A glutamate on a helix sat in the middle of the site chosen on our target, an AsnC family protein from Salipiger, with a tyrosine and a leucine about one turn to either side.

The target sequence: MTTCVFVQIRCTPGTTYKVAEDIALKEIHSELYSTSGEWDLLVKLYIPDDADIGHYINENLADVKHIERTLTTLTFKAF

The starting nanobody, numbered sequentially along its chain: QVQLQESGGGLVQAGGSLRLSCAASGNTYEFRAMGWYRQAPGKEREFVAAITSDGRTRYADSVKGRFTISRDNAKNTVYLQMNSLKPEDTAVYYCASLLFRYWGQGTQVTVSS

Computed backbone of the complex, before any changes:
């Protein structure tokens, strides 16, 4: 079983596509979008229910340069 | 939008080598992180190798040490050098844009024993 999680990412100016390439190379995302407003990228992930969500995200994003901050949103039910 | 054309597939004996090419045309801004995937009959498509626009790479464990992904950005082309081929490598190989989710038509690789 997996949990759907969204991660919004704010990137250092001018680096959004470089960050997106690094995320894509890891192949952890089901969807990846560039977005307007306060955040630069939106990542949709499915994380195994028996995994520590915080560690899973940290393990995959820790070596990605140019990330200023993230916001993780858990989901409960898909309709 | 980018269009992807694979070439270089064919029939090869086990232990042999092939080099696949993937030429991108159209919107070259979208020529960013690229990868190779393969699908054997009756199996799901699986990841083989990927390369970012600045040359960082990732390989599936099953091909590490035998396959090398590379790119020539001046030619908008990605290559997959496949050495020490095994019958298990038999599949249709697809070139793909990792960010923009475009796929090529595929090229058949057949490794005979």
């Amino acid at each position: 079983m997996t949990t759907c999680v969204f991660v919004q990412i704010r990137c250092t100016p001018g680096t959004t596509y470089k960050v997106a390439e690094d995320i894509a190379l890891k192949e952890i995302h089901s969807e990846l979008y560039s977005t307007s407003g306060e955040w630069d990228l939106l990542v949709k992930l499915y994380i195994p229910d028996d995994a520590d969500i915080g560690h899973y995200i940290n393990e995959n994003l820790a070596d990605v340069k140019h990330i200023e901050r993230t916001l993780t949103t858990l989901t409960f039910k898909a309709f | 939008q980018v269009q992807l054309q694979e070439s270089g597939g064919g029939l090869v004996q086990a232990g042999g080598s092939l080099r696949l090419s993937c030429a991108a045309s159209g919107n070259t801004y979208e020529f960013r992180a690229m990868g190779w995937y393969r699908q054997a009959p009756g199996k799901e498509r699986e990841f083989v190798a990927a390369i970012t626009s600045d040359g960082r790479t990732r390989y599936a464990d099953s091909v590490k040490g035998r396959f090398t992904i590379s790119r020539d950005n001046a030619k908008n082309t990605v290559y997959l050098q496949m050495n020490s081929l095994k019958p298990e490598d038999t599949a249709v190989y697809y070139c793909a844009s990792l960010l923009f989710r475009y796929w090529g038509q595929g090229t058949q690789v057949t490794v005979s024993s």

That glutamate was the target's E21, flanked by Y17 and L25. Every structure here, and every gain, loss or tie, was a computed estimate rather than a measurement. Edits were always made to the nanobody, starting from the best version so far, the working design.

## Design 1

We begin with Y to A at position 29 in CDR1 and T to Y at position 52 in CDR2. Y29 had packed against target Y17, and T52 against target E21 and L25.

The predicted effect was negative. No reliable pose emerged, and either edit could have been responsible.

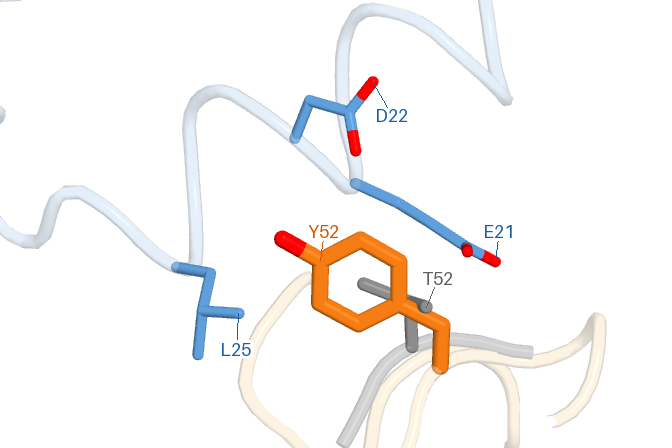
T to Y at position 52 near target E21, D22 and L25, with the old side chain gray, the new one orange and the target blue. In every panel, a dashed line is a polar contact in that particular model; the description keeps to bonds found in a majority of the models.

## Design 2

Here T to Y at position 52 joined A to L at position 33 in CDR1 and L to V at position 98 in CDR3. A33 had touched target E21 and hydrogen-bonded to it through the backbone, while L98 lay against target A24.

The predicted effect was positive, and this became the working design. L33 packed against target E21 and L25, Y52 hydrogen-bonded to target D22, and V98 stayed on A24. Binder R101 gained hydrogen bonds to target H29, while binder Y37 and S53 lost theirs to the target. Better coverage of greasy L25 may have helped, though no edit was isolated.

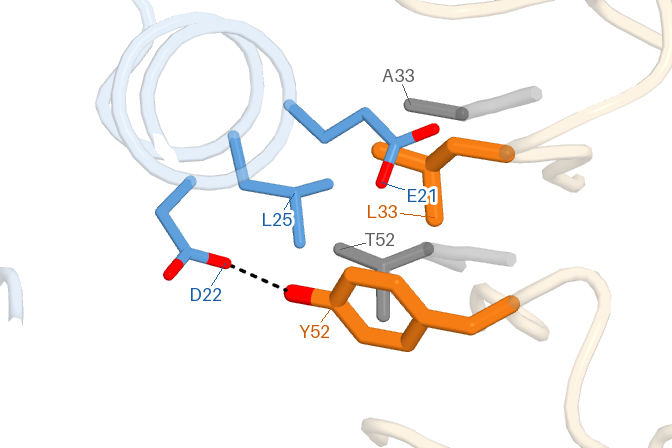
T to Y at position 52 and A to L at 33, beside target E21, D22 and L25.

## Design 3

Next came L to F at positions 33 and 99, and R to G at 101. L33 had covered target E21 and L25. In CDR3, L99 had touched target A20 and E21, and R101 had hydrogen-bonded to target H29 and S30.

The prediction was strongly negative, with no dependable pose. The rings may have crowded the helix, and glycine could not replace arginine's side-chain bonds.

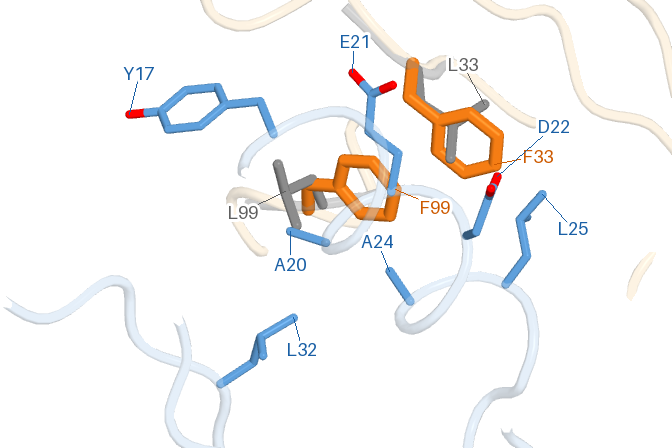
L to F at positions 33 and 99, overlaid on the earlier pose near target A20, E21 and L25.

## Design 4

This design combined R to V at position 32, L to F at 33 and R to T at 101. R32 had touched target Y17 and formed a salt bridge with target E21, which L33 also touched. R101 had held target H29.

A large negative effect was predicted, and placement became uncertain. Losing both arginines' polar contacts was a plausible cause.

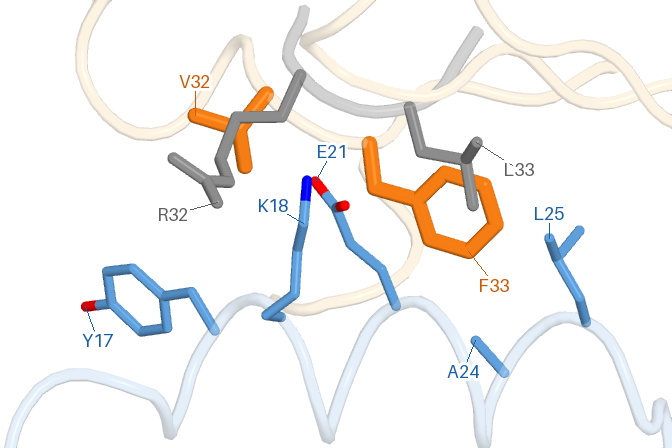
R to V at position 32 and L to F at 33, near target Y17, E21 and L25.

## Design 5

The edits were L to G at position 33, R to H at 56 and L to Y at 99. Both leucines had flanked target E21, and R56 in CDR2 sat near the like charge of target K18.

The predicted effect was sharply negative. Without a trustworthy pose, we could only suspect a cavity at 33 or crowding at 99.

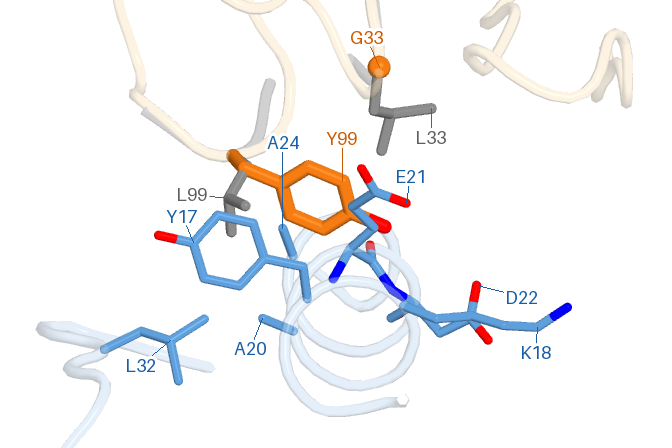
L to G at position 33 and L to Y at 99, overlaid on the earlier pose near target A20 and E21.

## Design 6

R to L at position 32 was paired with L to Y at 33, replacing the salt-bridge partner of target E21 and a cover for target L25.

The pair had a large negative predicted effect and no settled pose. Charge pairing was impossible for leucine, and tyrosine may have been too bulky.

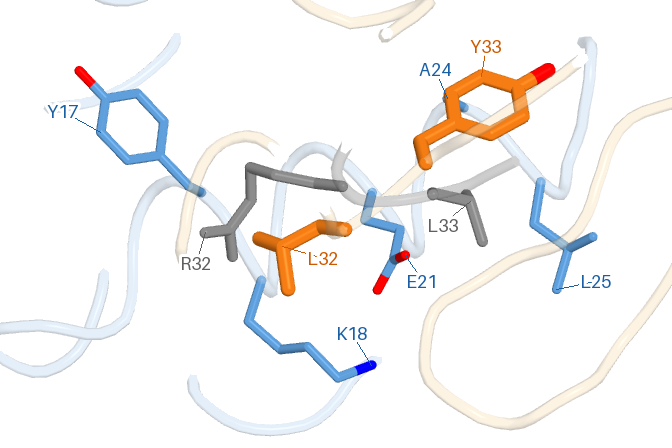
R to L at position 32 and L to Y at 33, near target Y17, E21 and L25.

## Design 7

Then came R to K at position 32, L to S at 33 and R to K at 56. The arginines had faced target E21 and K18 respectively, and L33 had touched E21 and L25.

The computed effect was heavily negative, leaving no credible pose. Both charges were preserved, so lost leucine packing or arginine geometry may have mattered.

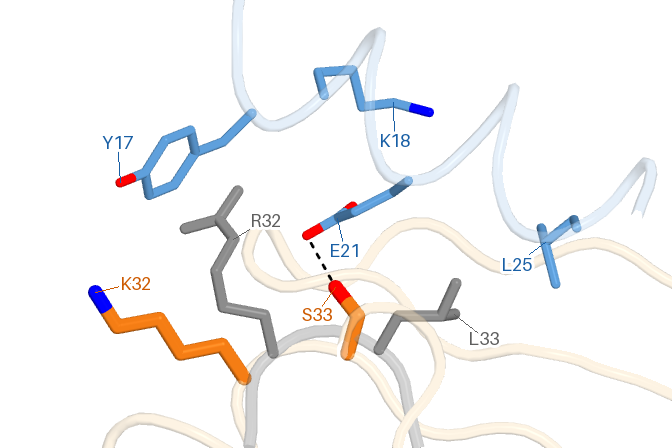
R to K at position 32 and L to S at 33, near target E21 and L25.

## Design 8

CDR3 received V to I at position 98 and R to E at 101. V98 had rested on target A24, and R101 had bonded to target H29 and S30.

The predicted effect came out negative. I98 packed against target L25 instead, and E101 only grazed H29, probably because glutamate could not donate hydrogen bonds to backbone carbonyls.

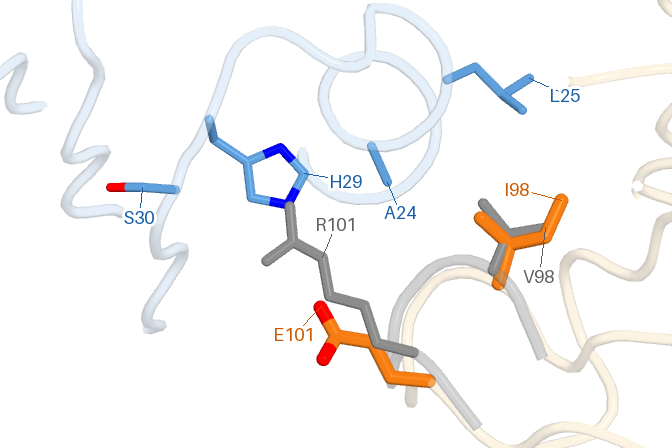
V to I at position 98 and R to E at 101, near target A24, L25, H29 and S30.

## Design 9

A to I at position 50 in CDR2 accompanied R to N at 101. A50 had touched target L25, and R101 target H29 and S30.

The model predicted a strongly negative effect and could not place the nanobody reliably. Isoleucine may have been too large, or asparagine too short.

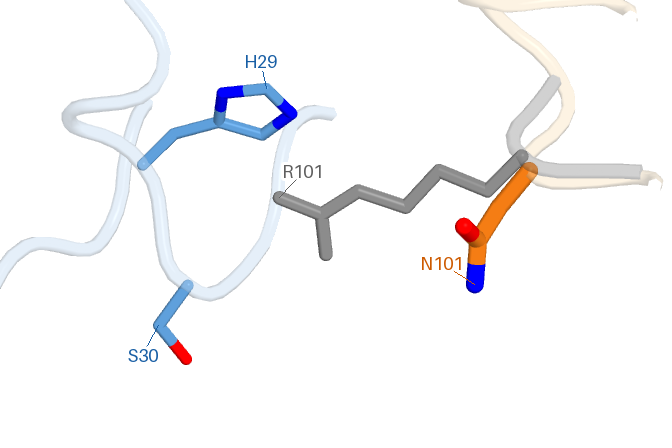
R to N at position 101, overlaid on the earlier pose near target H29 and S30.

## Design 10

This design carried F to L at position 31 in CDR1 and R to T at 56. F31 had made no lasting target contact, and R56 lay close to target K18.

The predicted effect was strongly positive, and both edits entered the working design. Neither new residue touched the target consistently, but binder Y52 now packed against K18. Relief of charge repulsion was a likely reason, although L31 may also have contributed.

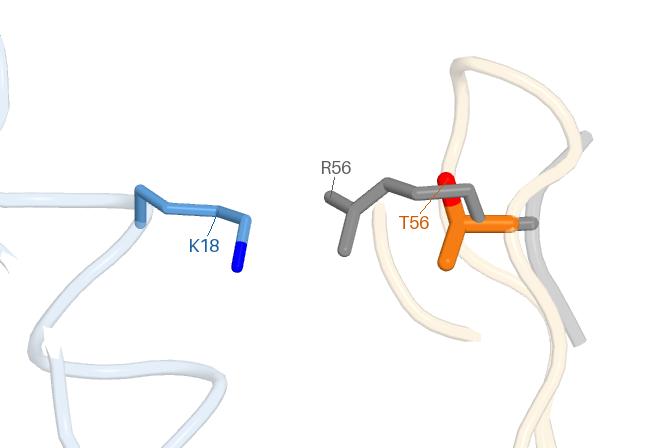
R to T at position 56, beside target K18.

## Design 11

The next edits were Y to P at position 29, V to I at 98 and L to K at 99. The old residues had packed along the target helix, against Y17, A24 and L25, and A20 and E21, respectively.

A large negative effect was computed, with no convincing pose. Proline may have distorted CDR1, or lysine may have suited the nonpolar contact poorly.

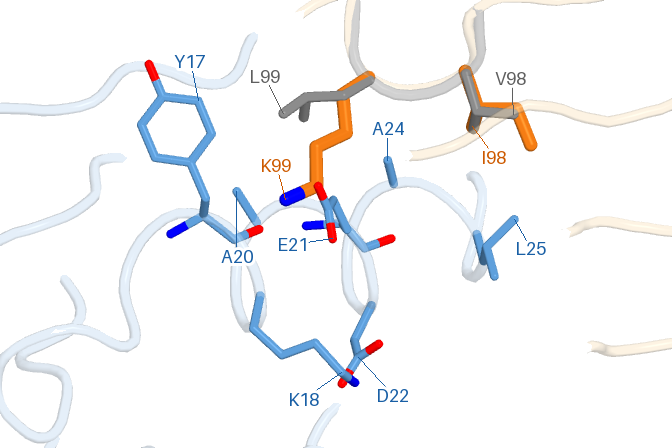
V to I at position 98 and L to K at 99, overlaid on the earlier pose near target A20, E21 and A24.

## Design 12

Aromatics came in through L to Y at position 33, V to F at 98 and R to Y at 101. L33 and V98 had shared target L25, while R101 held target H29 and S30.

Their predicted effect was severely negative. No pose was reliable, perhaps because the rings overfilled the interface.

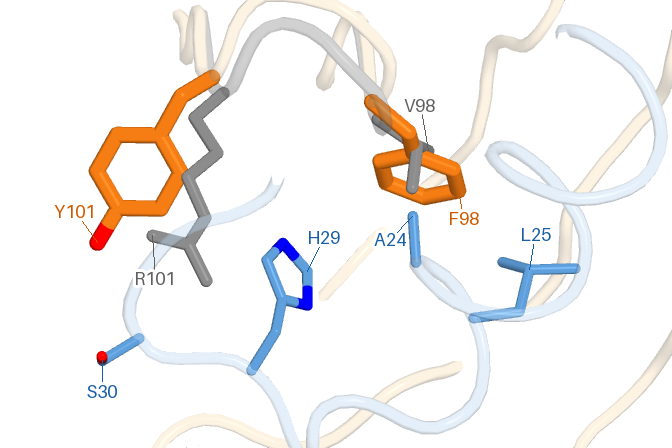
V to F at position 98 and R to Y at 101, overlaid on the earlier pose near target A24, L25 and H29.

## Design 13

CDR1 took Y to K at position 29, R to L at 32 and L to V at 33. Y29 and R32 had shared target Y17, and R32 and L33 target E21.

The effect was predicted to be negative. K29 left Y17, and L32 kept its packing without the salt bridge. V33 kept its packing too and, like binder S53, hydrogen-bonded to E21, apparently too little compensation.

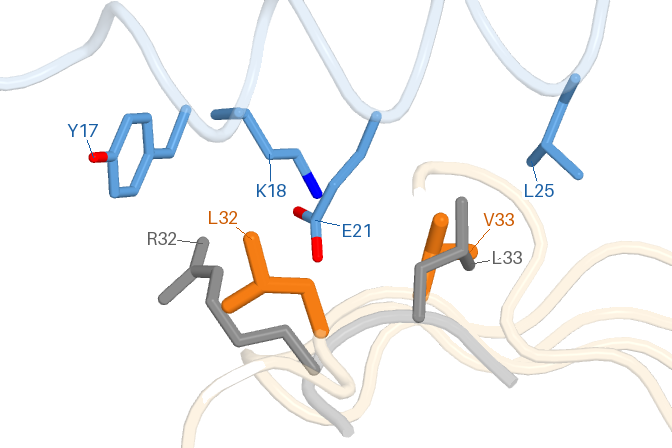
R to L at position 32 and L to V at 33, near target Y17, E21 and L25.

## Design 14

L to V at position 33 came with Y to N at 52 and V to L at 98. All three old residues had touched target L25, and Y52 also reached target K18, E21 and D22.

The predicted effect was markedly negative. N52 still bonded to D22 but lost K18 and L25. V33 added target A24, L98 shifted to target H29, and binder R101 lost contacts there. Thinner packing around L25 probably outweighed the new hydrogen bonds.

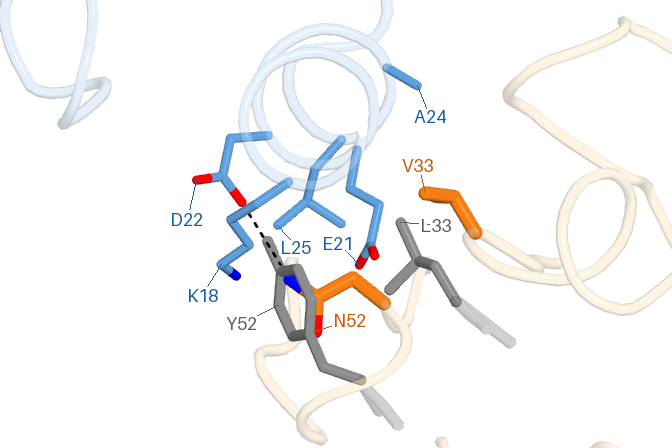
L to V at position 33 and Y to N at 52, near target K18, D22 and L25.

## Design 15

Here the edits were F to L at position 100 and R to K at 101. F100 had brushed target Y17, and R101 had bonded to target H29 and S30.

The predicted effect was large and negative. K101 scarcely reached those partners, and neither L100 nor binder Y29 held Y17. Charge alone seemed unable to replace arginine's branched hydrogen-bonding tip.

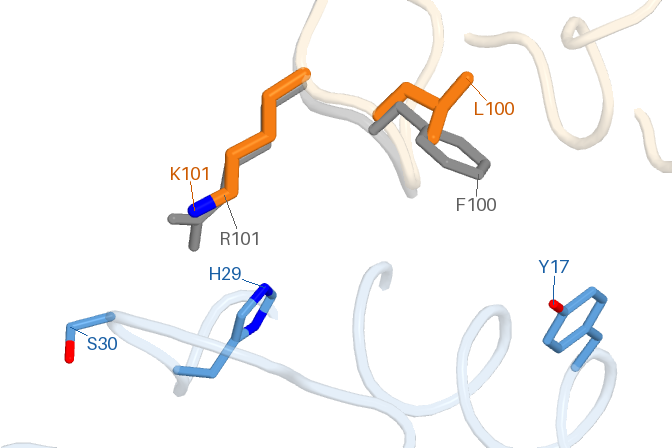
F to L at position 100 and R to K at 101, near target Y17, H29 and S30.

## Design 16

This design joined Y to K at position 29, L to I at 99 and R to H at 101. The old residues had contacted target Y17, A20 and E21, and H29 and S30, respectively.

Prediction gave a negative effect. K29 and H101 lost steady contact, and I99 kept only E21. Binder F100 picked up Y17, but that seemingly fell short of the losses.

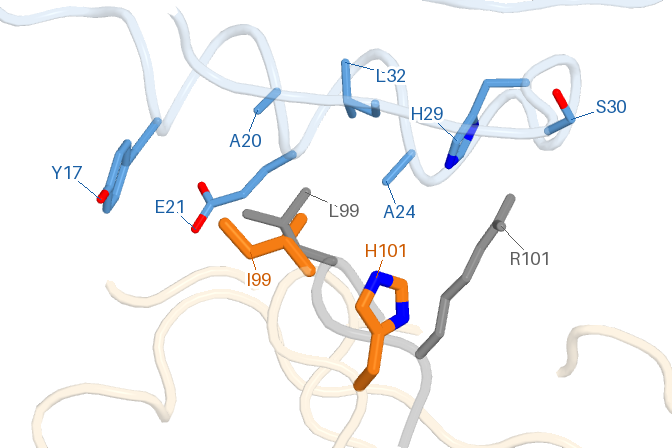
L to I at position 99 and R to H at 101, near target A20, E21, H29 and S30.

## Design 17

R to Q at position 32 was paired with V to F at 98. R32 had engaged target Y17 and E21, and V98 target A24 and L25.

The predicted effect was deeply negative. Q32 kept only Y17, F98 merely skimmed target A24 and E27, and binder Y29 lost Y17. The missing salt bridge and an ill-fitting ring were both plausible causes.

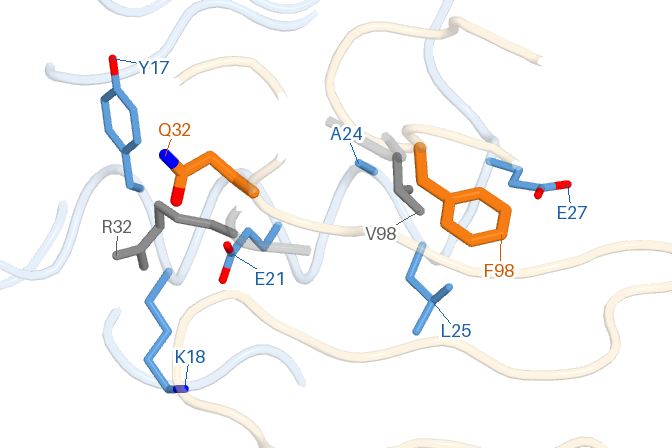
R to Q at position 32 and V to F at 98, near target Y17, E21, A24 and L25.

## The overall result

Design 10 was the best, predicted to be far better than the start, with a confidently modelled interface. It carried L31, L33, Y52, T56 and V98.

Its sequence: QVQLQESGGGLVQAGGSLRLSCAASGNTYELRLMGWYRQAPGKEREFVAAIYSDGTTRYADSVKGRFTISRDNAKNTVYLQMNSLKPEDTAVYYCASVLFRYWGQGTQVTVSS

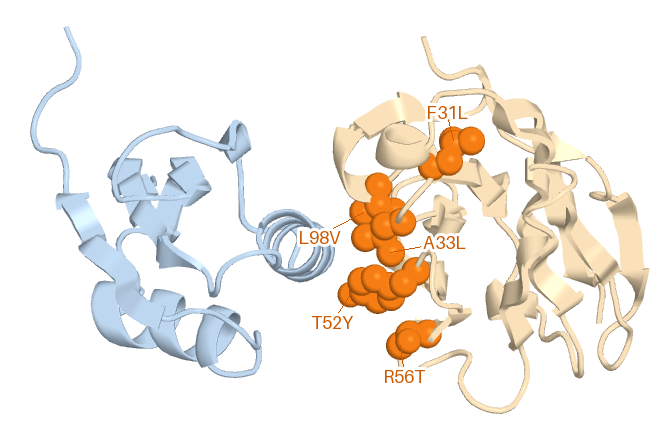
The final complex, with the target pale blue, the binder pale orange and side chains differing from the start as orange spheres.

Because edits always came in groups, preferences at single positions remained inferences. The predictions favored arginine at binder position 32 to pair with target E21, and at 101 to hydrogen-bond with target H29 and S30. They favored tyrosine at 29 against target Y17, and at 52 to span target K18, E21, D22 and L25. Compact nonpolar residues, A50, L33, V98 and L99, suited the target's helical face from A20 to L25.

Near target K18, the predictions favored a small neutral residue at 56, although binder R58 remained close by. They disfavored rings at 33, 98 and 99, glycine or serine at 33, and replacing the arginine at 32 or 101, even with lysine.